# Mutating a nanobody against Gp062

The target is Gp062 from Pepyhexavirus.

Target sequence: MTDAEPPIVGTAVTLEDKERWRKNHKNKLAIRKMNRKMINGRLTSTLLQEHGTPSGYNNWFCRCIPCTQAYNGRKRDNRKKRRR

Starting nanobody, numbered sequentially along the chain: QVQLVESGGGLVQAGGSLRLSCAASGATSGVKLWTWFRQAPGKEREFVAAVRSSGGSTTYLPSVKGRFTISRDNAKNTVYLQMSSLKPEDTAVYYCGGVRLPRDDPNDFDIYWGQGTQVTVSS

All structures and outcomes here are computed predictions, and none has been tested by experiment.

1. Problem: Asp108, in the binder's CDR3 loop, forms a salt bridge with target Lys28. Should glycine in place of Asp108 be avoided? Solution: Not necessarily; it is predicted to be neutral. Gly108 only grazes target Trp60, so the lost salt bridge seems to contribute little. The starting sequence remains the working design.

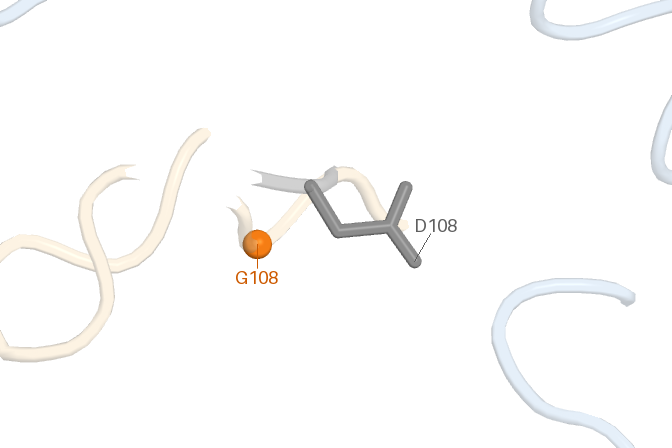
Glycine in place of Asp108, with the old binder laid onto the new pose; close-ups show old side chains in gray, new ones in orange and any nearby target residues in blue. In every panel, a dashed line is a polar contact in that particular model; only those that persist from model to model count as bonds in the text.

2. Problem: Binder Arg52, in CDR2, rests against target Leu47. Estimate whether methionine in its place improves, impairs or maintains binding. Solution: It improves predicted binding. Met52 keeps the Leu47 contact, although binder Leu101 leaves target Trp60. An uncharged, flexible side chain probably suits a leucine neighbor better than a charged one. Met52 joins the working design.

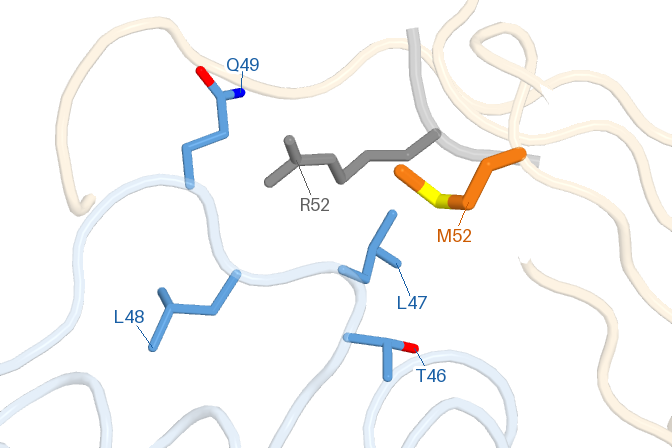
Methionine in place of Arg52, with target Thr46, Leu47, Leu48 and Gln49.

3. Problem: Binder Leu33, in CDR1, touches target Ile31, Asn35 and Leu47, while Ile111, in CDR3, lies against target Asn27 and Lys28. Is alanine in place of Leu33, with glutamate in place of Ile111, an upgrade? Solution: No, it is a large predicted downgrade. The variant cannot be placed reliably on the target. Both mutations remove hydrophobic surface, a plausible cause, but their effects cannot be separated here.

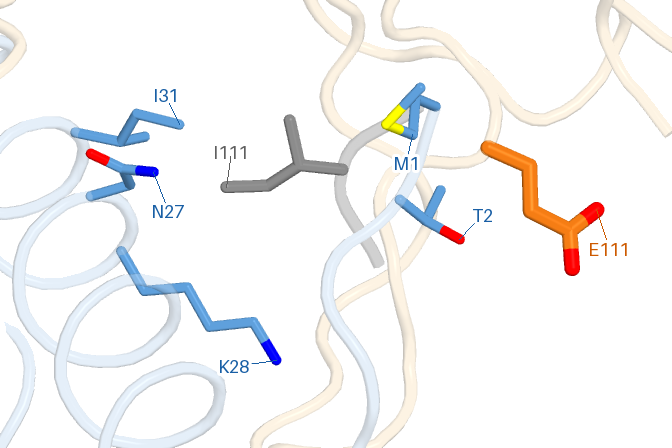
Glutamate in place of Ile111, laid onto the earlier design's pose near target Asn27, Lys28 and Ile31.

4. Problem: Binder Phe109, in CDR3, nestles among target Lys28, Ile31, Arg32 and Trp60, and its backbone hydrogen-bonds to Lys28. Say we put aspartate in place of Phe109 and histidine in place of Ile111, the neighbor of target Asn27 and Lys28. Gain, loss or no real change? Solution: A large loss in predicted binding. No dependable binding arrangement emerges. Making two nonpolar side chains polar may dismantle the packing around Lys28, though neither mutation can be blamed individually.

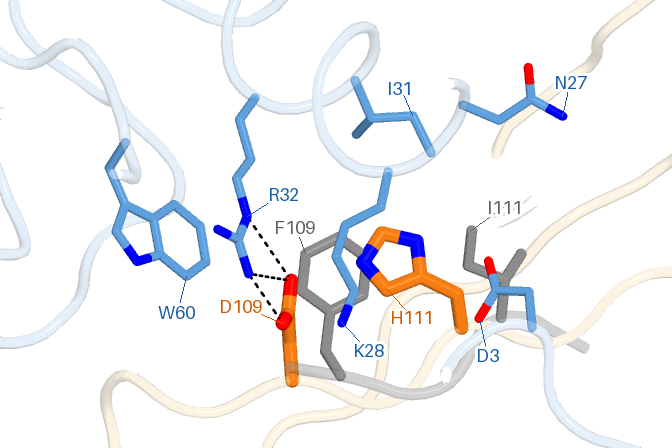
Aspartate in place of Phe109 and histidine in place of Ile111, with target Asn27, Lys28, Ile31, Arg32 and Trp60.

5. Problem: In the binder's CDR3, Ile111 meets target Asn27 and Lys28, and Tyr112 meets target Thr2. Is binding diminished with phenylalanine in place of Ile111 and glycine in place of Tyr112? Solution: Yes, predicted binding is greatly diminished. The modelled complex is too uncertain to assign contacts. Phenylalanine is still hydrophobic, so its shape may fit poorly, or glycine may cost the Thr2 contact and loosen the loop.

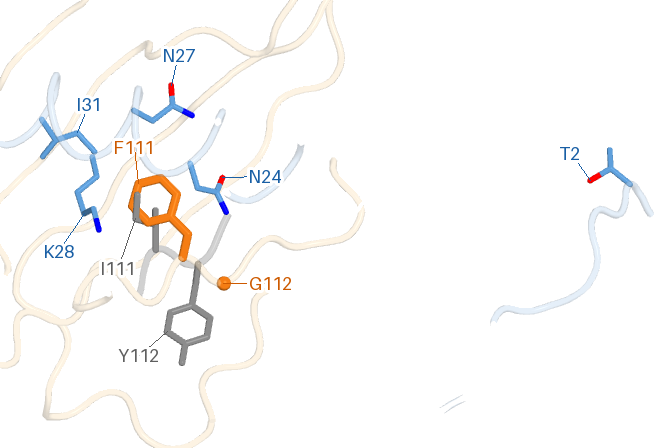
Phenylalanine in place of Ile111 and glycine in place of Tyr112, with target Thr2, Asn27, Lys28 and Ile31.

6. Problem: Binder Leu33 spans target Ile31, Asn35 and Leu47, while Ser57, in CDR2, brushes target Lys37 and Thr46. Does isoleucine in place of Leu33, with threonine in place of Ser57, weaken the interaction? Solution: Yes, the modelled interaction weakens. Ile33 retains only Leu47, Thr57 grazes Lys37, and binder Met52 loses its own Leu47 contact. Isoleucine branches closer to the backbone and may fill this space less well, although threonine could also contribute.

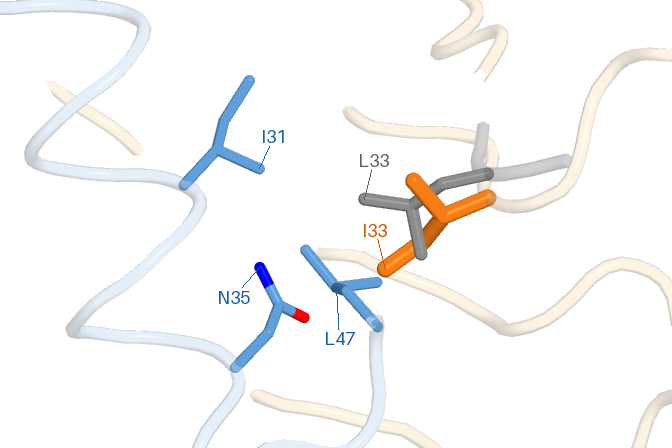
Isoleucine in place of Leu33, with target Ile31, Asn35 and Leu47.

7. Problem: Binder Phe109 sits against target Lys28, Ile31, Arg32 and Trp60. Should serine in its place be avoided? Solution: Yes, predicted binding drops. Ser109 keeps the backbone hydrogen bond to Lys28 and adds a hydrogen bond to Arg32, but the packing disappears. Elsewhere, binder Thr59 gains a hydrogen bond to target Asn35, while binder Leu33 leaves Asn35 and Asn107 loses its backbone bond to Arg32. The new polar contacts apparently cannot repay the loss of the aromatic ring.

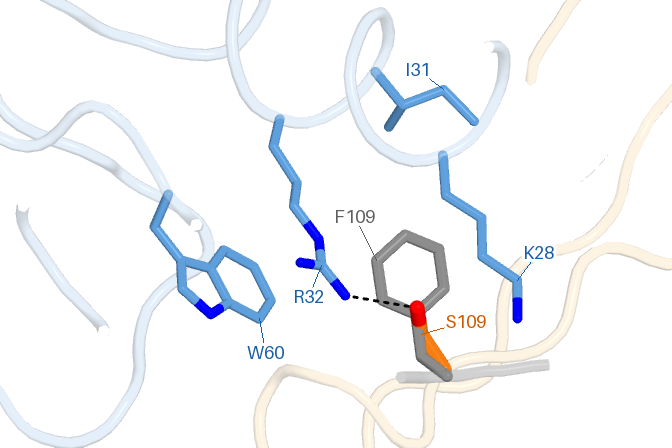
Serine in place of Phe109, with target Lys28, Ile31, Arg32 and Trp60.

8. Problem: Binder Ala50, in CDR2, just reaches target Asn35, and Phe109 contacts target Lys28, Ile31, Arg32 and Trp60. Estimate the effect on binding of isoleucine in place of Ala50 with tyrosine in place of Phe109. Solution: The pair severely impairs predicted binding. Ile50 presses against Ile31 and Asn35, and binder Leu33 loses Asn35. Tyr109 adds a hydrogen bond to the Lys28 backbone but gives up Ile31 and Trp60, while binder Trp113 gains one to target Asn24. The hydroxyl may draw the ring from its hydrophobic partners, or Ile50 may crowd the site.

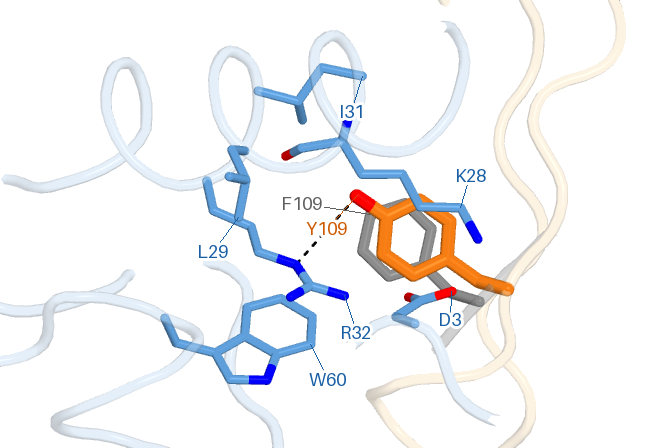
Tyrosine in place of Phe109, with target Lys28, Ile31, Arg32 and Trp60.

9. Problem: Binder Leu33 touches target Ile31, Asn35 and Leu47, and Tyr112 touches target Thr2. Is serine in place of Leu33, with glutamine in place of Tyr112, an upgrade? Solution: No, the prediction is a steep downgrade. The binder finds no trustworthy placement. A small polar serine probably cannot bridge Ile31 and Leu47, but removing the tyrosine may matter too.

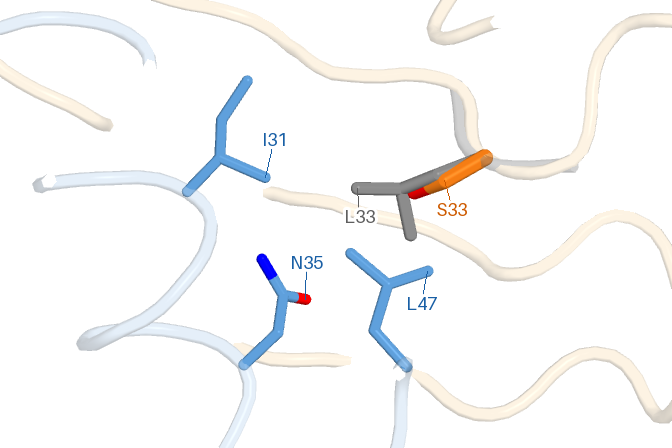
Serine in place of Leu33, laid onto the earlier design's pose near target Ile31, Asn35 and Leu47.

10. Problem: Say we put glycine in place of binder Ile111, which leans on target Asn27 and Lys28. Gain, loss or no real change? Solution: A large loss in computed binding. This mutation alone leaves the binder's position uncertain. Isoleucine likely supplies both packing against the target helix and backbone stiffness, and glycine offers neither. Losing it could also explain the earlier paired variants at this position.

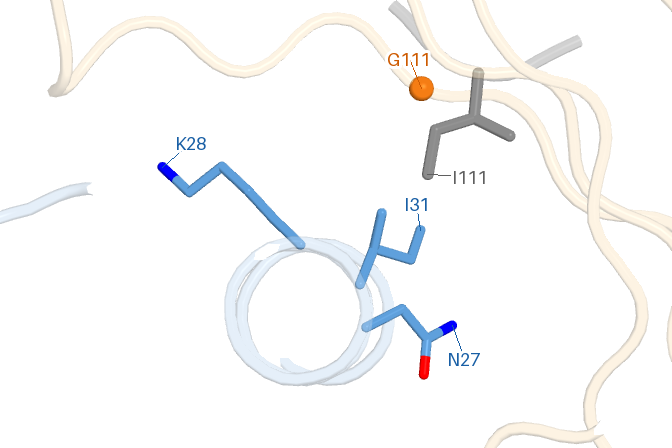
Glycine in place of Ile111, with target Asn27, Lys28 and Ile31.

11. Problem: Binder Asp105, in CDR3, has no consistent contact with the target. Is binding diminished with glutamate in its place? Solution: No, predicted binding is about the same. The binder shifts on the target, but Glu105 likewise finds no lasting partner. Keeping the charge at an unengaged position presumably costs little. The working design retains Asp105.

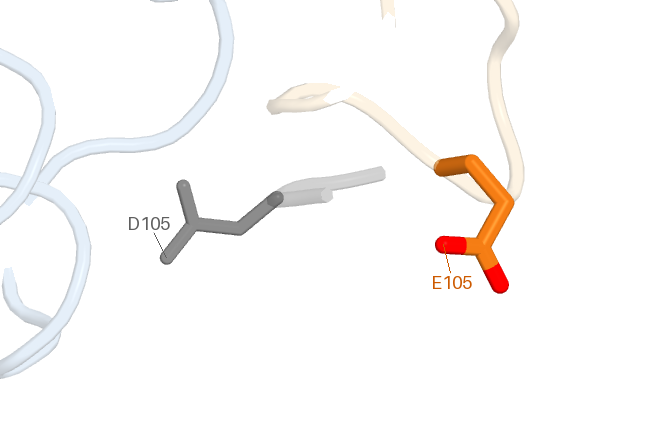
Glutamate in place of Asp105, with the old binder laid onto the new pose.

12. Problem: Binder Ser57 lightly touches target Lys37 and Thr46. Does aspartate in its place weaken the interaction? Solution: No, the modelled interaction is essentially unaffected. Asp57 makes no persistent contact, even with the oppositely charged Lys37, and serine's faint contacts seem dispensable. The mutation is not carried forward.

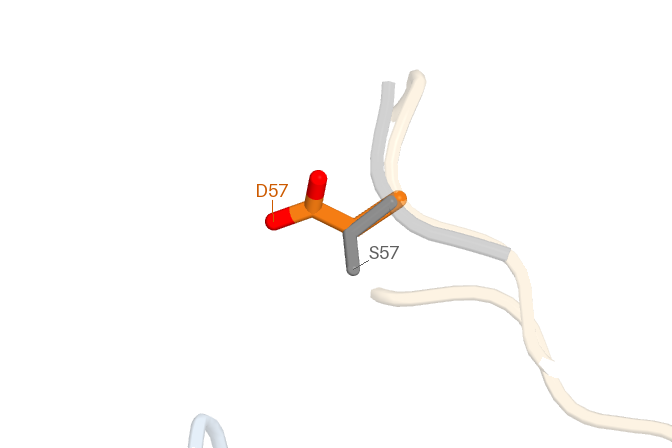
Aspartate in place of Ser57, with the old binder laid onto the new pose.

13. Problem: Binder Leu33 lies against target Ile31, Asn35 and Leu47, and Tyr112 against target Thr2. Should phenylalanine in place of Leu33, with asparagine in place of Tyr112, be avoided? Solution: Yes, binding is expected to drop. Phe33 holds Ile31 and Leu47 but loses Asn35, and Asn112 has no regular partner. The ring seems to preserve part of leucine's role, and either lost contact could account for the decline.

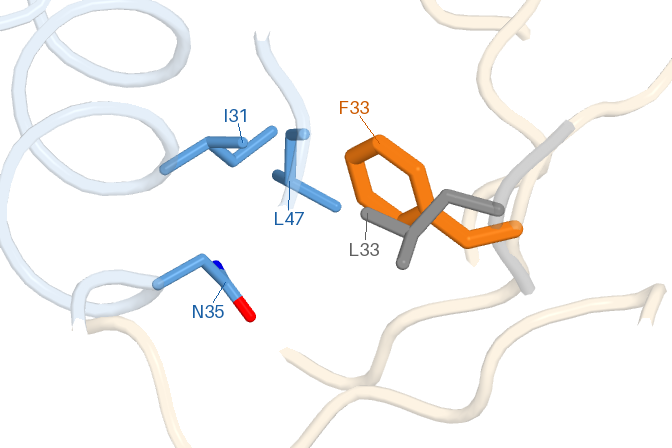
Phenylalanine in place of Leu33, with target Ile31, Asn35 and Leu47.

14. Problem: Binder Lys32, in CDR1, makes no stable target contact. Estimate whether asparagine in its place improves, impairs or maintains binding. Solution: It improves computed binding. Asn32 only brushes target Gln49, but binder Leu101 moves from Gln49 to target Trp60. Binder Thr59 now touches and hydrogen-bonds to target Asn35, which binder Leu33 releases. The benefit may come from these rearrangements, or from removing a positive charge near a target rich in lysine and arginine. Asn32 joins Met52 in the working design.

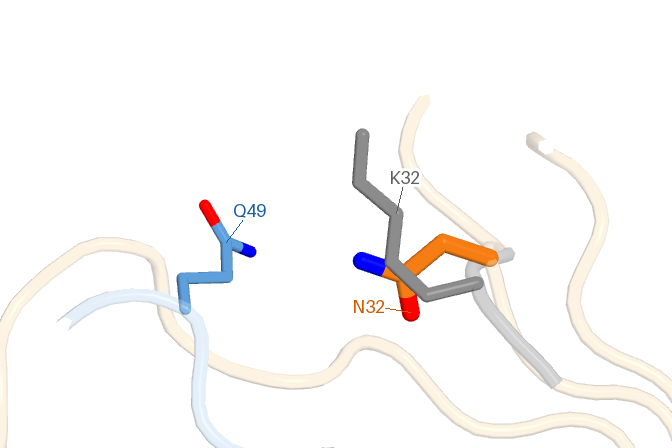
Asparagine in place of Lys32, with target Gln49.

15. Problem: Binder Ser53, in CDR2, has no lasting target contact, and Asp108 now only grazes target Lys28. Is alanine in place of Ser53, with asparagine in place of Asp108, an upgrade? Solution: Yes, a predicted upgrade. Neither new residue engages the target steadily, so direct contacts do not explain it. Binder Leu33 gains packing with target Ile31 and Asn35, and binder Thr35 with Ile31, while binder Thr59 loses Asn35 and Ile111 loses Ile31. The effect may be indirect and cannot be assigned to either mutation. Both enter the working design.

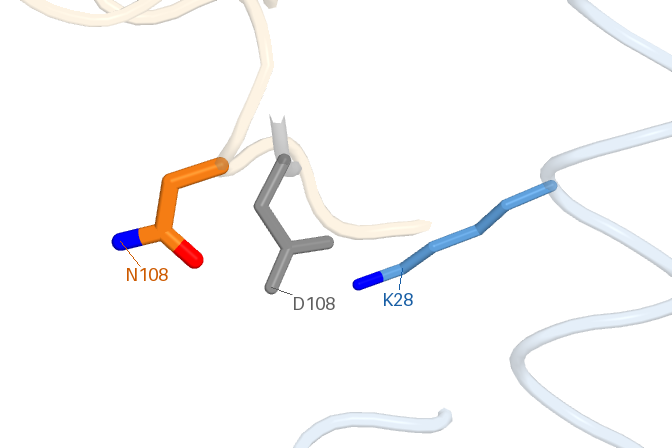
Asparagine in place of Asp108, with target Lys28.

16. Problem: Say we put arginine in place of binder Ser57, which still skims target Lys37 and Thr46. Gain, loss or no real change? Solution: A large loss in predicted binding. Arg57 settles against Thr46 and the binder shifts. Binder Thr59 regains target Asn35 and Pro106 meets target Trp60, but binder Leu33 loses Asn35, and both Leu33 and Thr35 lose target Ile31. Since aspartate is tolerated here, arginine's bulk or its positive charge near Lys37 may be what disturbs the central packing. Ser57 stays.

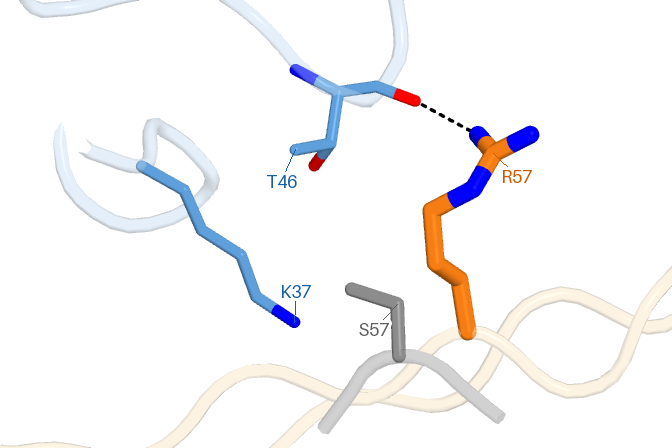
Arginine in place of Ser57, with target Lys37 and Thr46.

17. Problem: Binder Leu33 contacts target Ile31, Asn35 and Leu47, and Val99, in CDR3, also contacts Ile31. Is binding diminished with glutamine in place of Leu33 and methionine in place of Val99? Solution: Yes, predicted binding is sharply diminished. No credible arrangement of the complex results. A polar amide and a longer side chain could each upset the fit around Ile31, and this variant does not distinguish them. Neither is kept.

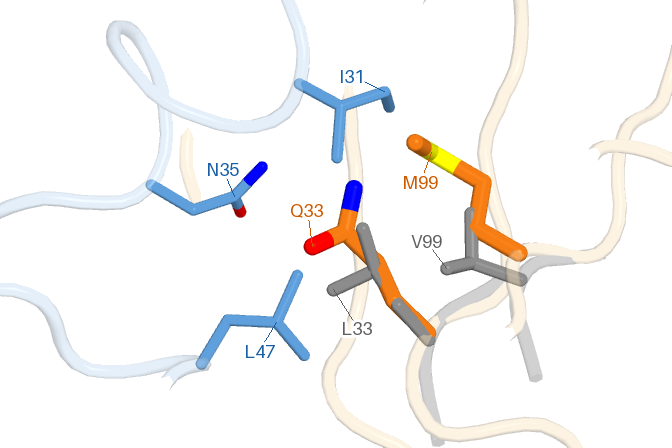
Glutamine in place of Leu33 and methionine in place of Val99, laid onto the earlier design's pose near target Ile31, Asn35 and Leu47.

The best design overall has asparagine in place of Lys32, methionine in place of Arg52, alanine in place of Ser53 and asparagine in place of Asp108. It is predicted to be far better than the start, with moderate confidence in its modelled interface.

Final sequence: QVQLVESGGGLVQAGGSLRLSCAASGATSGVNLWTWFRQAPGKEREFVAAVMASGGSTTYLPSVKGRFTISRDNAKNTVYLQMSSLKPEDTAVYYCGGVRLPRDDPNNFDIYWGQGTQVTVSS

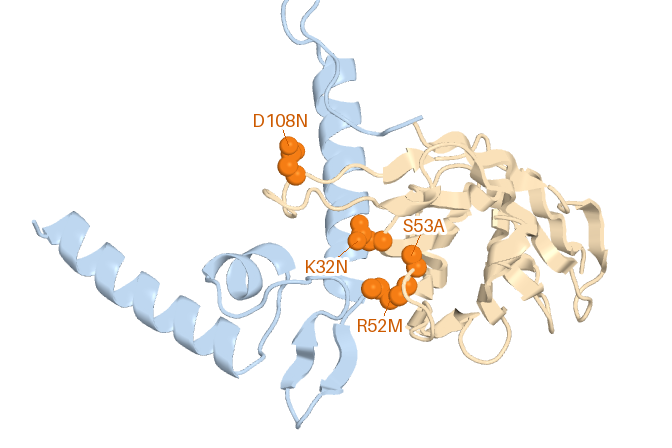
The whole final complex, with the target pale blue, the binder pale orange and the side chains that differ from the start as orange spheres.

The predictions favor a closely fitted hydrophobic surface around target Ile31, supplied by binder Leu33, Thr35, Phe37, Phe47, Val99 and Phe109. Single mutations give the clearest support to an aromatic Phe109, which also reaches target Lys28, Arg32 and Trp60, and a branched, nonpolar Ile111 against target Asn27 and Lys28. Beside target Leu47, methionine is favored over arginine at binder position 52. Leucine appears preferred at position 33, although every replacement there comes with a second mutation.

Around this core, binder Glu44 forms salt bridges with target Arg22 and Lys26, Asn107 hydrogen-bonds to target Arg32, Ser55 and Trp60, and residues 111 to 113 hold the target's N-terminus. The separate value of these contacts is untested. At the binder's margins, the predictions favor neutral Asn32 and the Ala53 and Asn108 pair, and tolerate glutamate at 105 or aspartate at 57. They disfavor arginine at 57, small or polar replacements for the central hydrophobic residues, and trading aromatic packing for extra hydrogen bonds.